A nanobody against a nuclear transport factor 2 family protein

The starting design is a nanobody that lays its three CDR loops and part of its framework against a nuclear transport factor 2 family protein from a Chloroflexota bacterium. Every structure and outcome here comes from a computer model, with nothing measured at the bench.

Target: MGKISLEDRFEIIDLCSVYNYTVDQADGVGWAATFTEDGVFAGPAGQAEGREALVAFCGQLAEAFPGGMHFTDNHLFELDGDTCNHKCFLDFKVPSPDGSVASILLGYEDVIVKVDGEWLFKRRDVVSVTGYGQSLPE

Starting nanobody: QVQLQESGGGLVQAGGSLRLSCTTSGFTVSTIVLSWFRQAPGEEREFVGRIYPTAGLTRYADSVKGRFTISRDNAKNTFYLQMNSLKTEDTAVYYCAADNYASPYYYWGQGTQVTVSS

The two are predicted to dock like this:
Amino acid sequence: MGKISLEDRFEIIDLCSVYNYTVDQADGVGWAATFTEDGVFAGPAGQAEGREALVAFCGQLAEAFPGGMHFTDNHLFELDGDTCNHKCFLDFKVPSPDGSVASILLGYEDVIVKVDGEWLFKRRDVVSVTGYGQSLPE
Amino acid sequence: QVQLQESGGGLVQAGGSLRLSCTTSGFTVSTIVLSWFRQAPGEEREFVGRIYPTAGLTRYADSVKGRFTISRDNAKNTFYLQMNSLKTEDTAVYYCAADNYASPYYYWGQGTQVTVSS
């Protein structure tokens, strides 16, 4: 297992940023283009595999969470040749008409692969982050 | 019918500039992802850069960052690759490829040759 280069690290962080900008603006074609042609997104609302399903899922997310914004950080990388196992936290912020903003705290566990010299998501799984910080009061 | 055509390739000296065009038809250009790839003889195809429907978003291969810029002219149905500070290693056939959500695969142009002499 190799240490990620600075260049690969920043390219993958940029990929995550493009993912966030495209999904937040309901740009389904741009969002699907952050994945490989046969890429998979697996979240609590379901799984999408391949270009057409990913585009459709982006639209469904925009309808379910109008104005939602993805913020990701806390990136960890495990490089193996042209494959990177990656994880990060997601703070998904959802505004309400009254001006309040909810935060939905989640995690991503990713398989990112290099295709034609470019890093793309092969698979992104949404995971629970319950228990990563201090225990919450019940 | 969906078509892409590259133009603007040619011979240029190292350190020079060249602008490639990708003229599209059969797309709504504001809704497509447009990518540039290149391939030198005997080498694998290499990603150069991409422009997204999302305003202001582009990505570039590390080897061309700061030297190449992708832009779009919606009125002309045309995308551009501005190549500055060219190096001999930039010599390749350059392809544009378009993605839209009506198809599970890219549409490709025929390619245009760029040759950078020392």
């Amino acid at each position: 297992m190799g240490k990620i280069s600075l260049e690969d690290r920043f390219e993958i962080i940029d990929l995550c940023s493009v993912y966030n900008y495209t999904v937040d603006q309901a740009d389904g074609v741009g969002w699907a283009a952050t994945f490989t042609e046969d890429g998979v997104f697996a979240g609590p609302a379901g799984q999408a595999e391949g270009r057409e399903a990913l585009v459709a899922f982006c639209g469904q997310l925009a309808e379910a969470f109008p104005g939602g914004m993805h913020f990701t950080d806390n990136h960890l990388f495990e490089l193996d040749g042209d494959t990177c196992n990656h994880k990060c936290f997601l703070d998904f912020k959802v505004p309400s008409p009254d001006g309040s903003v909810a935060s939905i705290l989640l995690g991503y566990e990713d398989v990112i692969v290099k295709v034609d010299g470019e890093w793309l998501f092969k698979r992104r799984d949404v995971v629970s982050v319950t228990g990563y910080g201090q225990s919450l009061p019940e | 019918q969906v078509q892409l055509q590259e133009s603007g390739g040619g011979l240029v000296q190292a350190g020079g500039s060249l602008r490639l065009s990708c003229t599209t038809s059969g797309f709504t250009v504001s809704t497509i992802v447009l990518s540039w790839f290149r391939q030198a003889p005997g080498e694998e195809r290499e990603f150069v850069g991409r422009i997204y429907p999302t305003a202001g978003l582009t990505r570039y291969a590390d080897s061309v960052k700061g030297r190449f810029t992708i832009s779009r002219d919606n009125a002309k149905n045309t995308f551009y690759l501005q190549m500055n500070s060219l190096k001999t290693e930039d010599t390749a056939v350059y392809y544009c490829a378009a993605d839209n959500y009506a198809s599970p695969y890219y549409y490709w142009g025929q390619g245009t040759q760029v040759t950078v002499s020392s």

Numbering is sequential along each chain, without an antibody scheme. The binder's Val33, Tyr52, Leu57 and Tyr101 rest on the target's helices, while its Arg45, Arg50 and Arg59 pair with acidic side chains. Each mutant is made from, and compared with, the best design so far, called the template.

What does R50S+P53F do in CDR2?

Prediction: The mutant ranks far lower. In the template, Arg50 forms a salt bridge with target Glu118 and Pro53 lies against target Asp27. The mutant cannot be placed reliably, and either substitution could be responsible.

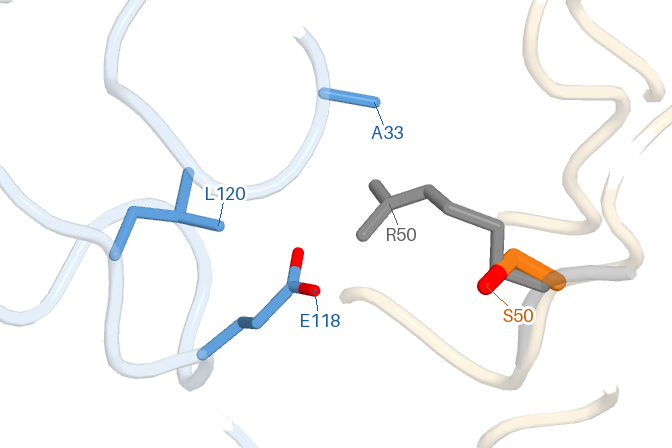
R50S is overlaid on the template's pose near target Ala33, Glu118 and Leu120, with the old side chain gray, the new one orange and the target's residues blue. Throughout, dashed lines are the polar contacts of just the one model drawn; some don't hold up in repeat predictions, and the text doesn't count them.

How does D99L fare in CDR3?

Prediction: It is far inferior by the score. Asp99 pairs with target Arg51, and leucine has no charge to offer in its place, which may be why the model finds no dependable pose.

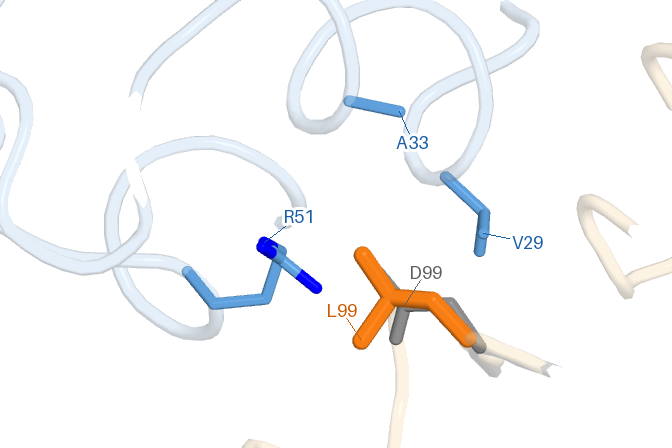
D99L is overlaid on the template's pose near target Val29, Ala33 and Arg51.

And D99E, at the same position?

Prediction: This also ranks far lower, with an uncertain placement. Glutamate keeps the charge that pairs with target Arg51 but is one carbon longer, so charge alone seems insufficient in this template.

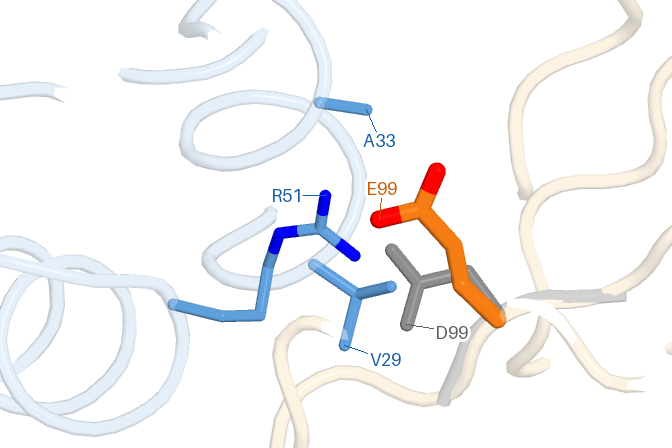
D99E is superimposed beside target Val29, Ala33 and Arg51.

What follows from V33F in CDR1?

Prediction: The modelled interface deteriorates sharply. Val33 fits against target Val29 and Ala33, where a phenyl ring probably lacks room, although there is no trustworthy pose to confirm it.

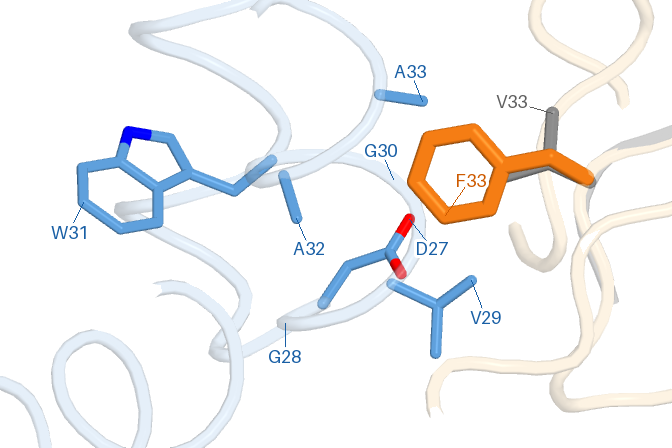
V33F is overlaid beside the target stretch from Asp27 to Ala33.

Where does A55P+Y101E rank?

Prediction: It ranks higher and becomes the template. Binder position 55 makes no lasting contact as either residue. Tyr101 leans on target Val29 and Val55, whereas Glu101 keeps only the latter. Proline may stiffen CDR2, or glutamate may suit the neighborhood of target Arg51, but the contacts do not explain the gain.

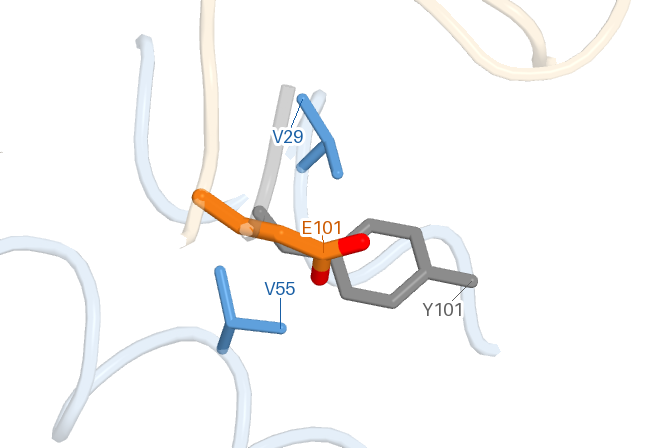
Y101E appears with target Val29 and Val55.

What should we expect of V33Y+T54Y?

Prediction: The mutant is far inferior by the score and has no settled pose. Val33 meets target Val29 and Ala33, while Thr54 touches target Gln25 and hydrogen-bonds to target Asp27. Tyrosine could crowd either site, and the V33F result suggests that the first might be enough.

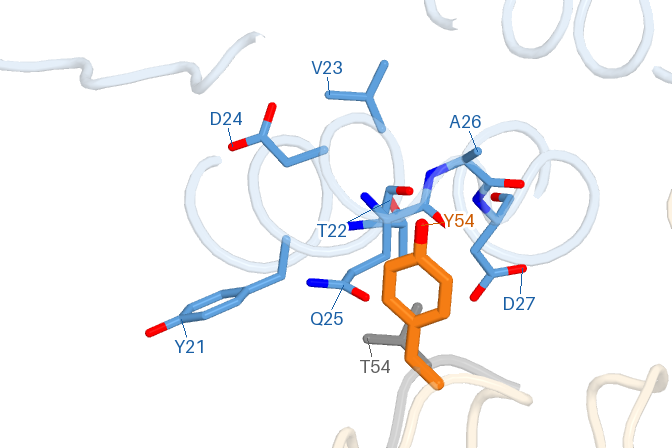
T54Y is superimposed beside the target stretch from Tyr21 to Asp27.

How does CDR3 respond to N100T+Y106D?

Prediction: The modelled interface improves, and both substitutions are carried forward. Asn100 has no steady partner, while Thr100 grazes target Val29. Tyr106 brushes target Glu37 and Arg51, while Asp106 holds no regular contact. Such faint changes leave the cause open.

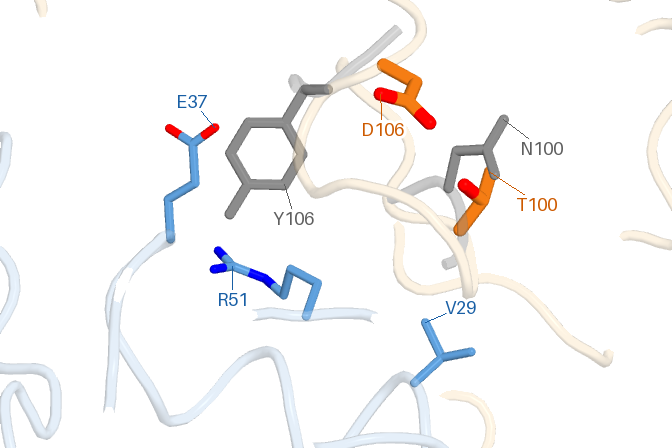
N100T+Y106D is shown with target Val29, Glu37 and Arg51.

What happens with L57Y+R59Y?

Prediction: It ranks far lower. Leu57 sits on target Val18 and Tyr21. Arg59 hydrogen-bonds to the target backbone at Glu11 and Trp119, lies along target Leu15 and pairs with target Glu118. The mutant's position is unresolved, but tyrosine is unlikely to reproduce that network.

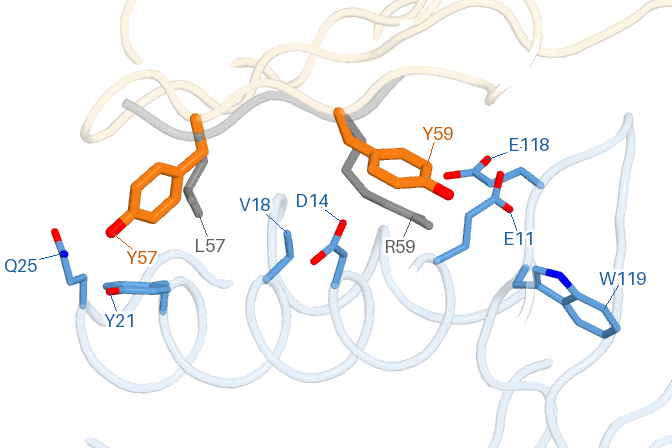
L57Y+R59Y is overlaid near target Glu11, Val18, Tyr21, Glu118 and Trp119.

What is the effect of T100L+Y105R?

Prediction: The ranking is about level, so the template stays. Leu100 grazes target Val29, as threonine does, and also target Arg51. Binder position 105 shifts its light touch from target Glu118 to target Glu37 and Arg51. Elsewhere, binder Asp106 gains a salt bridge to that arginine, while binder Pro104 leaves target Glu37 and Arg51, and binder Asp62 leaves target Glu7. Gains and losses may cancel.

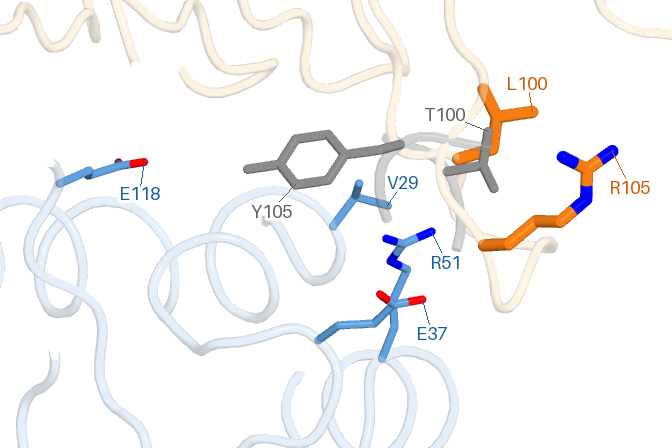
T100L+Y105R appears with target Val29, Glu37, Arg51 and Glu118.

How does L57F+T100H compare?

Prediction: It is far inferior by the score. Phe57 keeps leucine's partners, target Val18 and Tyr21, and His100 skims target Arg51 instead of Val29. Again binder Asp106 gains its bridge and binder Pro104 loses its contacts. Nothing here clearly accounts for so large a fall.

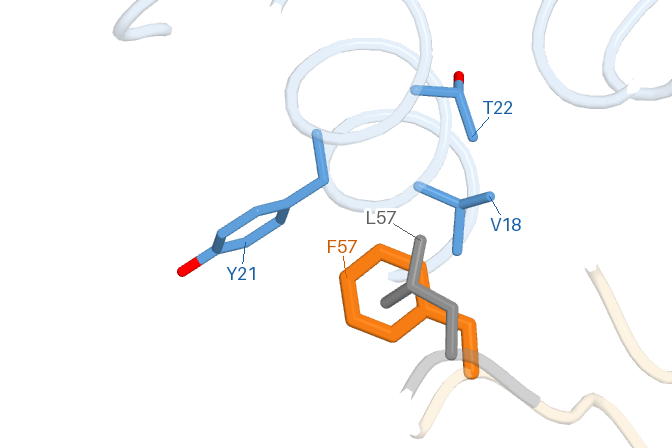
L57F is shown with target Val18, Tyr21 and Thr22.

What does R50E do?

Prediction: The modelled interface deteriorates severely, leaving no credible pose. An acid replaces the arginine that pairs with target Glu118, probably turning attraction into repulsion. This single substitution ties the loss to binder position 50.

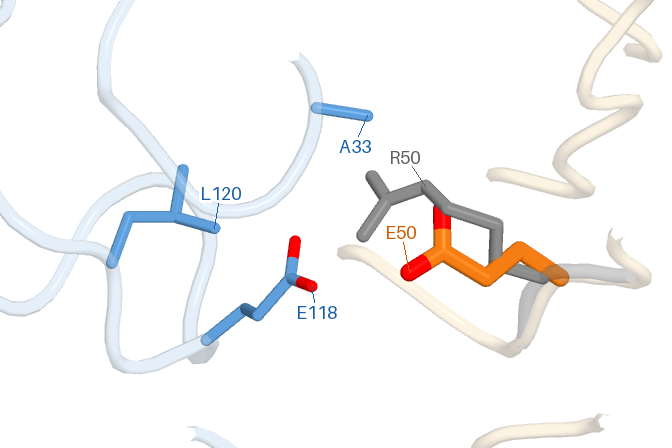
R50E is superimposed near target Ala33, Glu118 and Leu120.

Where does T31K+A102S land?

Prediction: It roughly ties with the template, which is retained. Before and after, binder position 31 only brushes target Val29, and position 102 only brushes target Arg51 and Glu52. Both appear to lie at a tolerant rim.

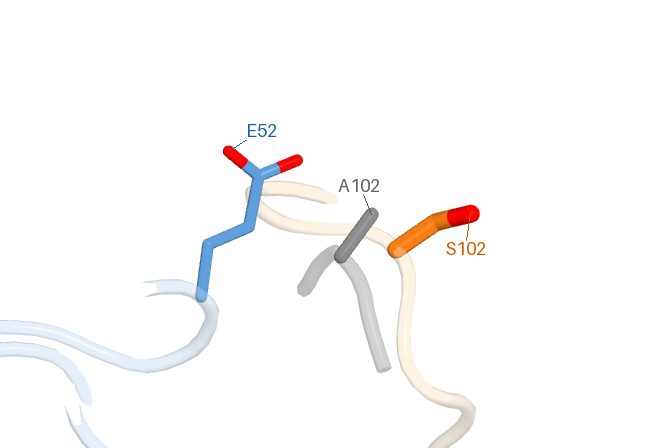
A102S appears beside target Glu52.

What about L57Y by itself?

Prediction: It ranks far lower, and the model cannot dock it with confidence. Leucine's place on target Val18 and Tyr21 seems to suit a branched aliphatic side chain better than a ring, a reading that also fits the mutant containing L57F.

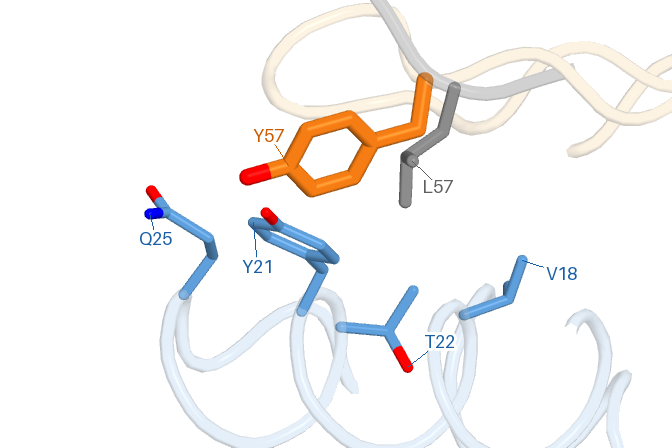
L57Y is shown with target Val18, Tyr21, Thr22 and Gln25.

How does R59P fare?

Prediction: The mutant is far inferior by the score, with no reliable placement. Proline cannot supply arginine's hydrogen bonds to the target backbone or its bridge to target Glu118, and it may also distort the binder's own strand.

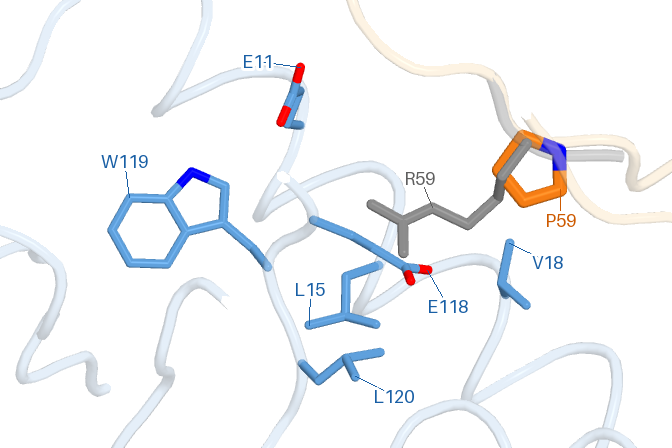
R59P is overlaid near target Glu11, Leu15, Glu118 and Trp119.

What comes of Y52K+R59W?

Prediction: The modelled interface deteriorates greatly, and the pose is doubtful. Lysine puts a charge where Tyr52 covers target Val18 and Gly30, while tryptophan removes one that faces target Glu118. Either mismatch could explain the result.

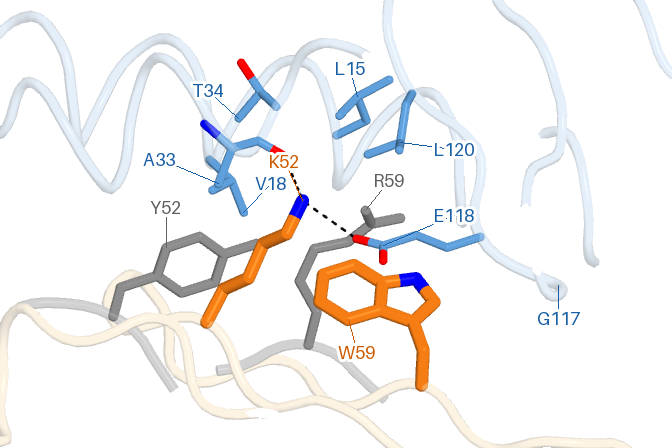
Y52K+R59W appears with target Leu15, Val18, Ala33 and Glu118.

And P53I+R59K?

Prediction: This ranks far lower and lacks a convincing pose. Lysine stays positive but lacks the forked head that lets arginine reach target Glu118 and the target backbone together. Isoleucine replaces the rigid proline against target Asp27, so the two effects cannot be separated.

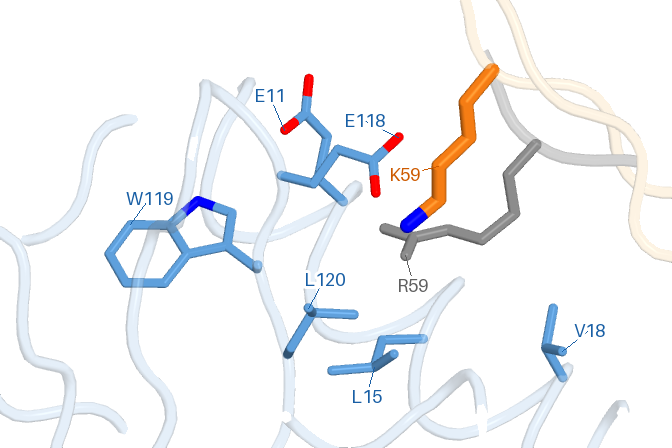
R59K is shown with target Glu11, Leu15, Glu118 and Trp119.

What does D99L do on the present template?

Prediction: It is superior by the score and becomes the template. Here Asp99 no longer bridges to target Arg51 and merely grazes target Val29 and Ala33, whereas Leu99 nestles against all three. Binder Asp106 takes up the salt bridge, and binder Pro104 leaves target Glu37 and Arg51. The same substitution ranks far lower on the starting design, so the intervening changes matter. Plausibly, an acid at 106 frees position 99 for nonpolar contact.

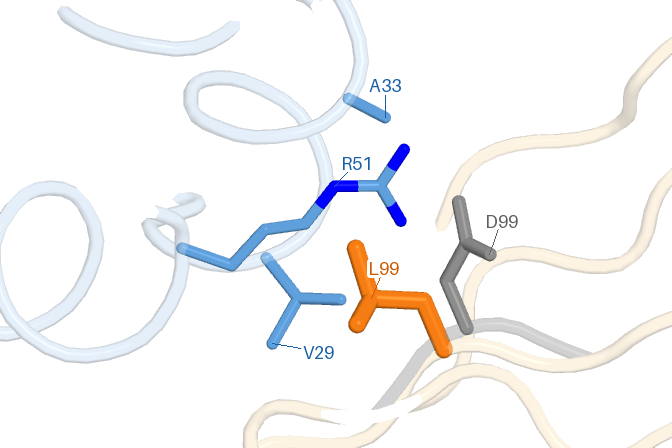
D99L appears with target Val29, Ala33 and Arg51.

What is the result of R59L+D106F?

Prediction: The mutant ranks far lower and cannot be positioned with any certainty. Arg59 now bridges to target Glu11 and Glu118, and Asp106 to target Arg51, despite lying near target Glu37. Nonpolar replacements can form none of these pairs, which is the likely cost.

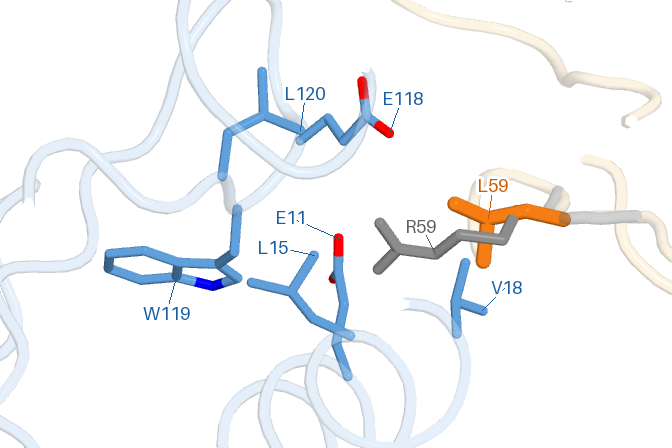
R59L is superimposed near target Glu11, Leu15 and Glu118.

The best design overall carries A55P+D99L+N100T+Y101E+Y106D. It ranks far higher than the start, and its interface is predicted with confidence.

Final nanobody: QVQLQESGGGLVQAGGSLRLSCTTSGFTVSTIVLSWFRQAPGEEREFVGRIYPTPGLTRYADSVKGRFTISRDNAKNTFYLQMNSLKTEDTAVYYCAALTEASPYDYWGQGTQVTVSS

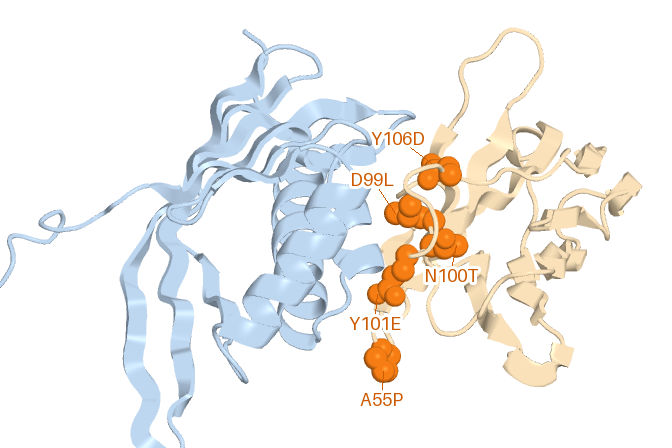
The final complex shows the target in pale blue and the binder in pale orange, with side chains that differ from the start as orange spheres.

What, then, does this target want? The predictions favor arginines at binder positions 50 and 59, facing target Glu118, with the latter also reaching target Glu11. The case for Arg59 rests mostly on paired substitutions. Against the helices, they favor compact aliphatic side chains, Val33 and Leu57. The binder's Tyr52, Pro53 and Thr54 keep their contacts but are never varied alone, and its framework Phe37, Arg45 and Phe47, gathered around target Asp116, remain untested.

In CDR3, the predictions favor leucine at 99 against target Val29 and Ala33, apparently provided that another acid, here Asp106, can pair with target Arg51. They disfavor aromatic rings at binder positions 33 and 57, replacement of Arg50 or Arg59, and removal of the acid that partners target Arg51 with nothing to take over.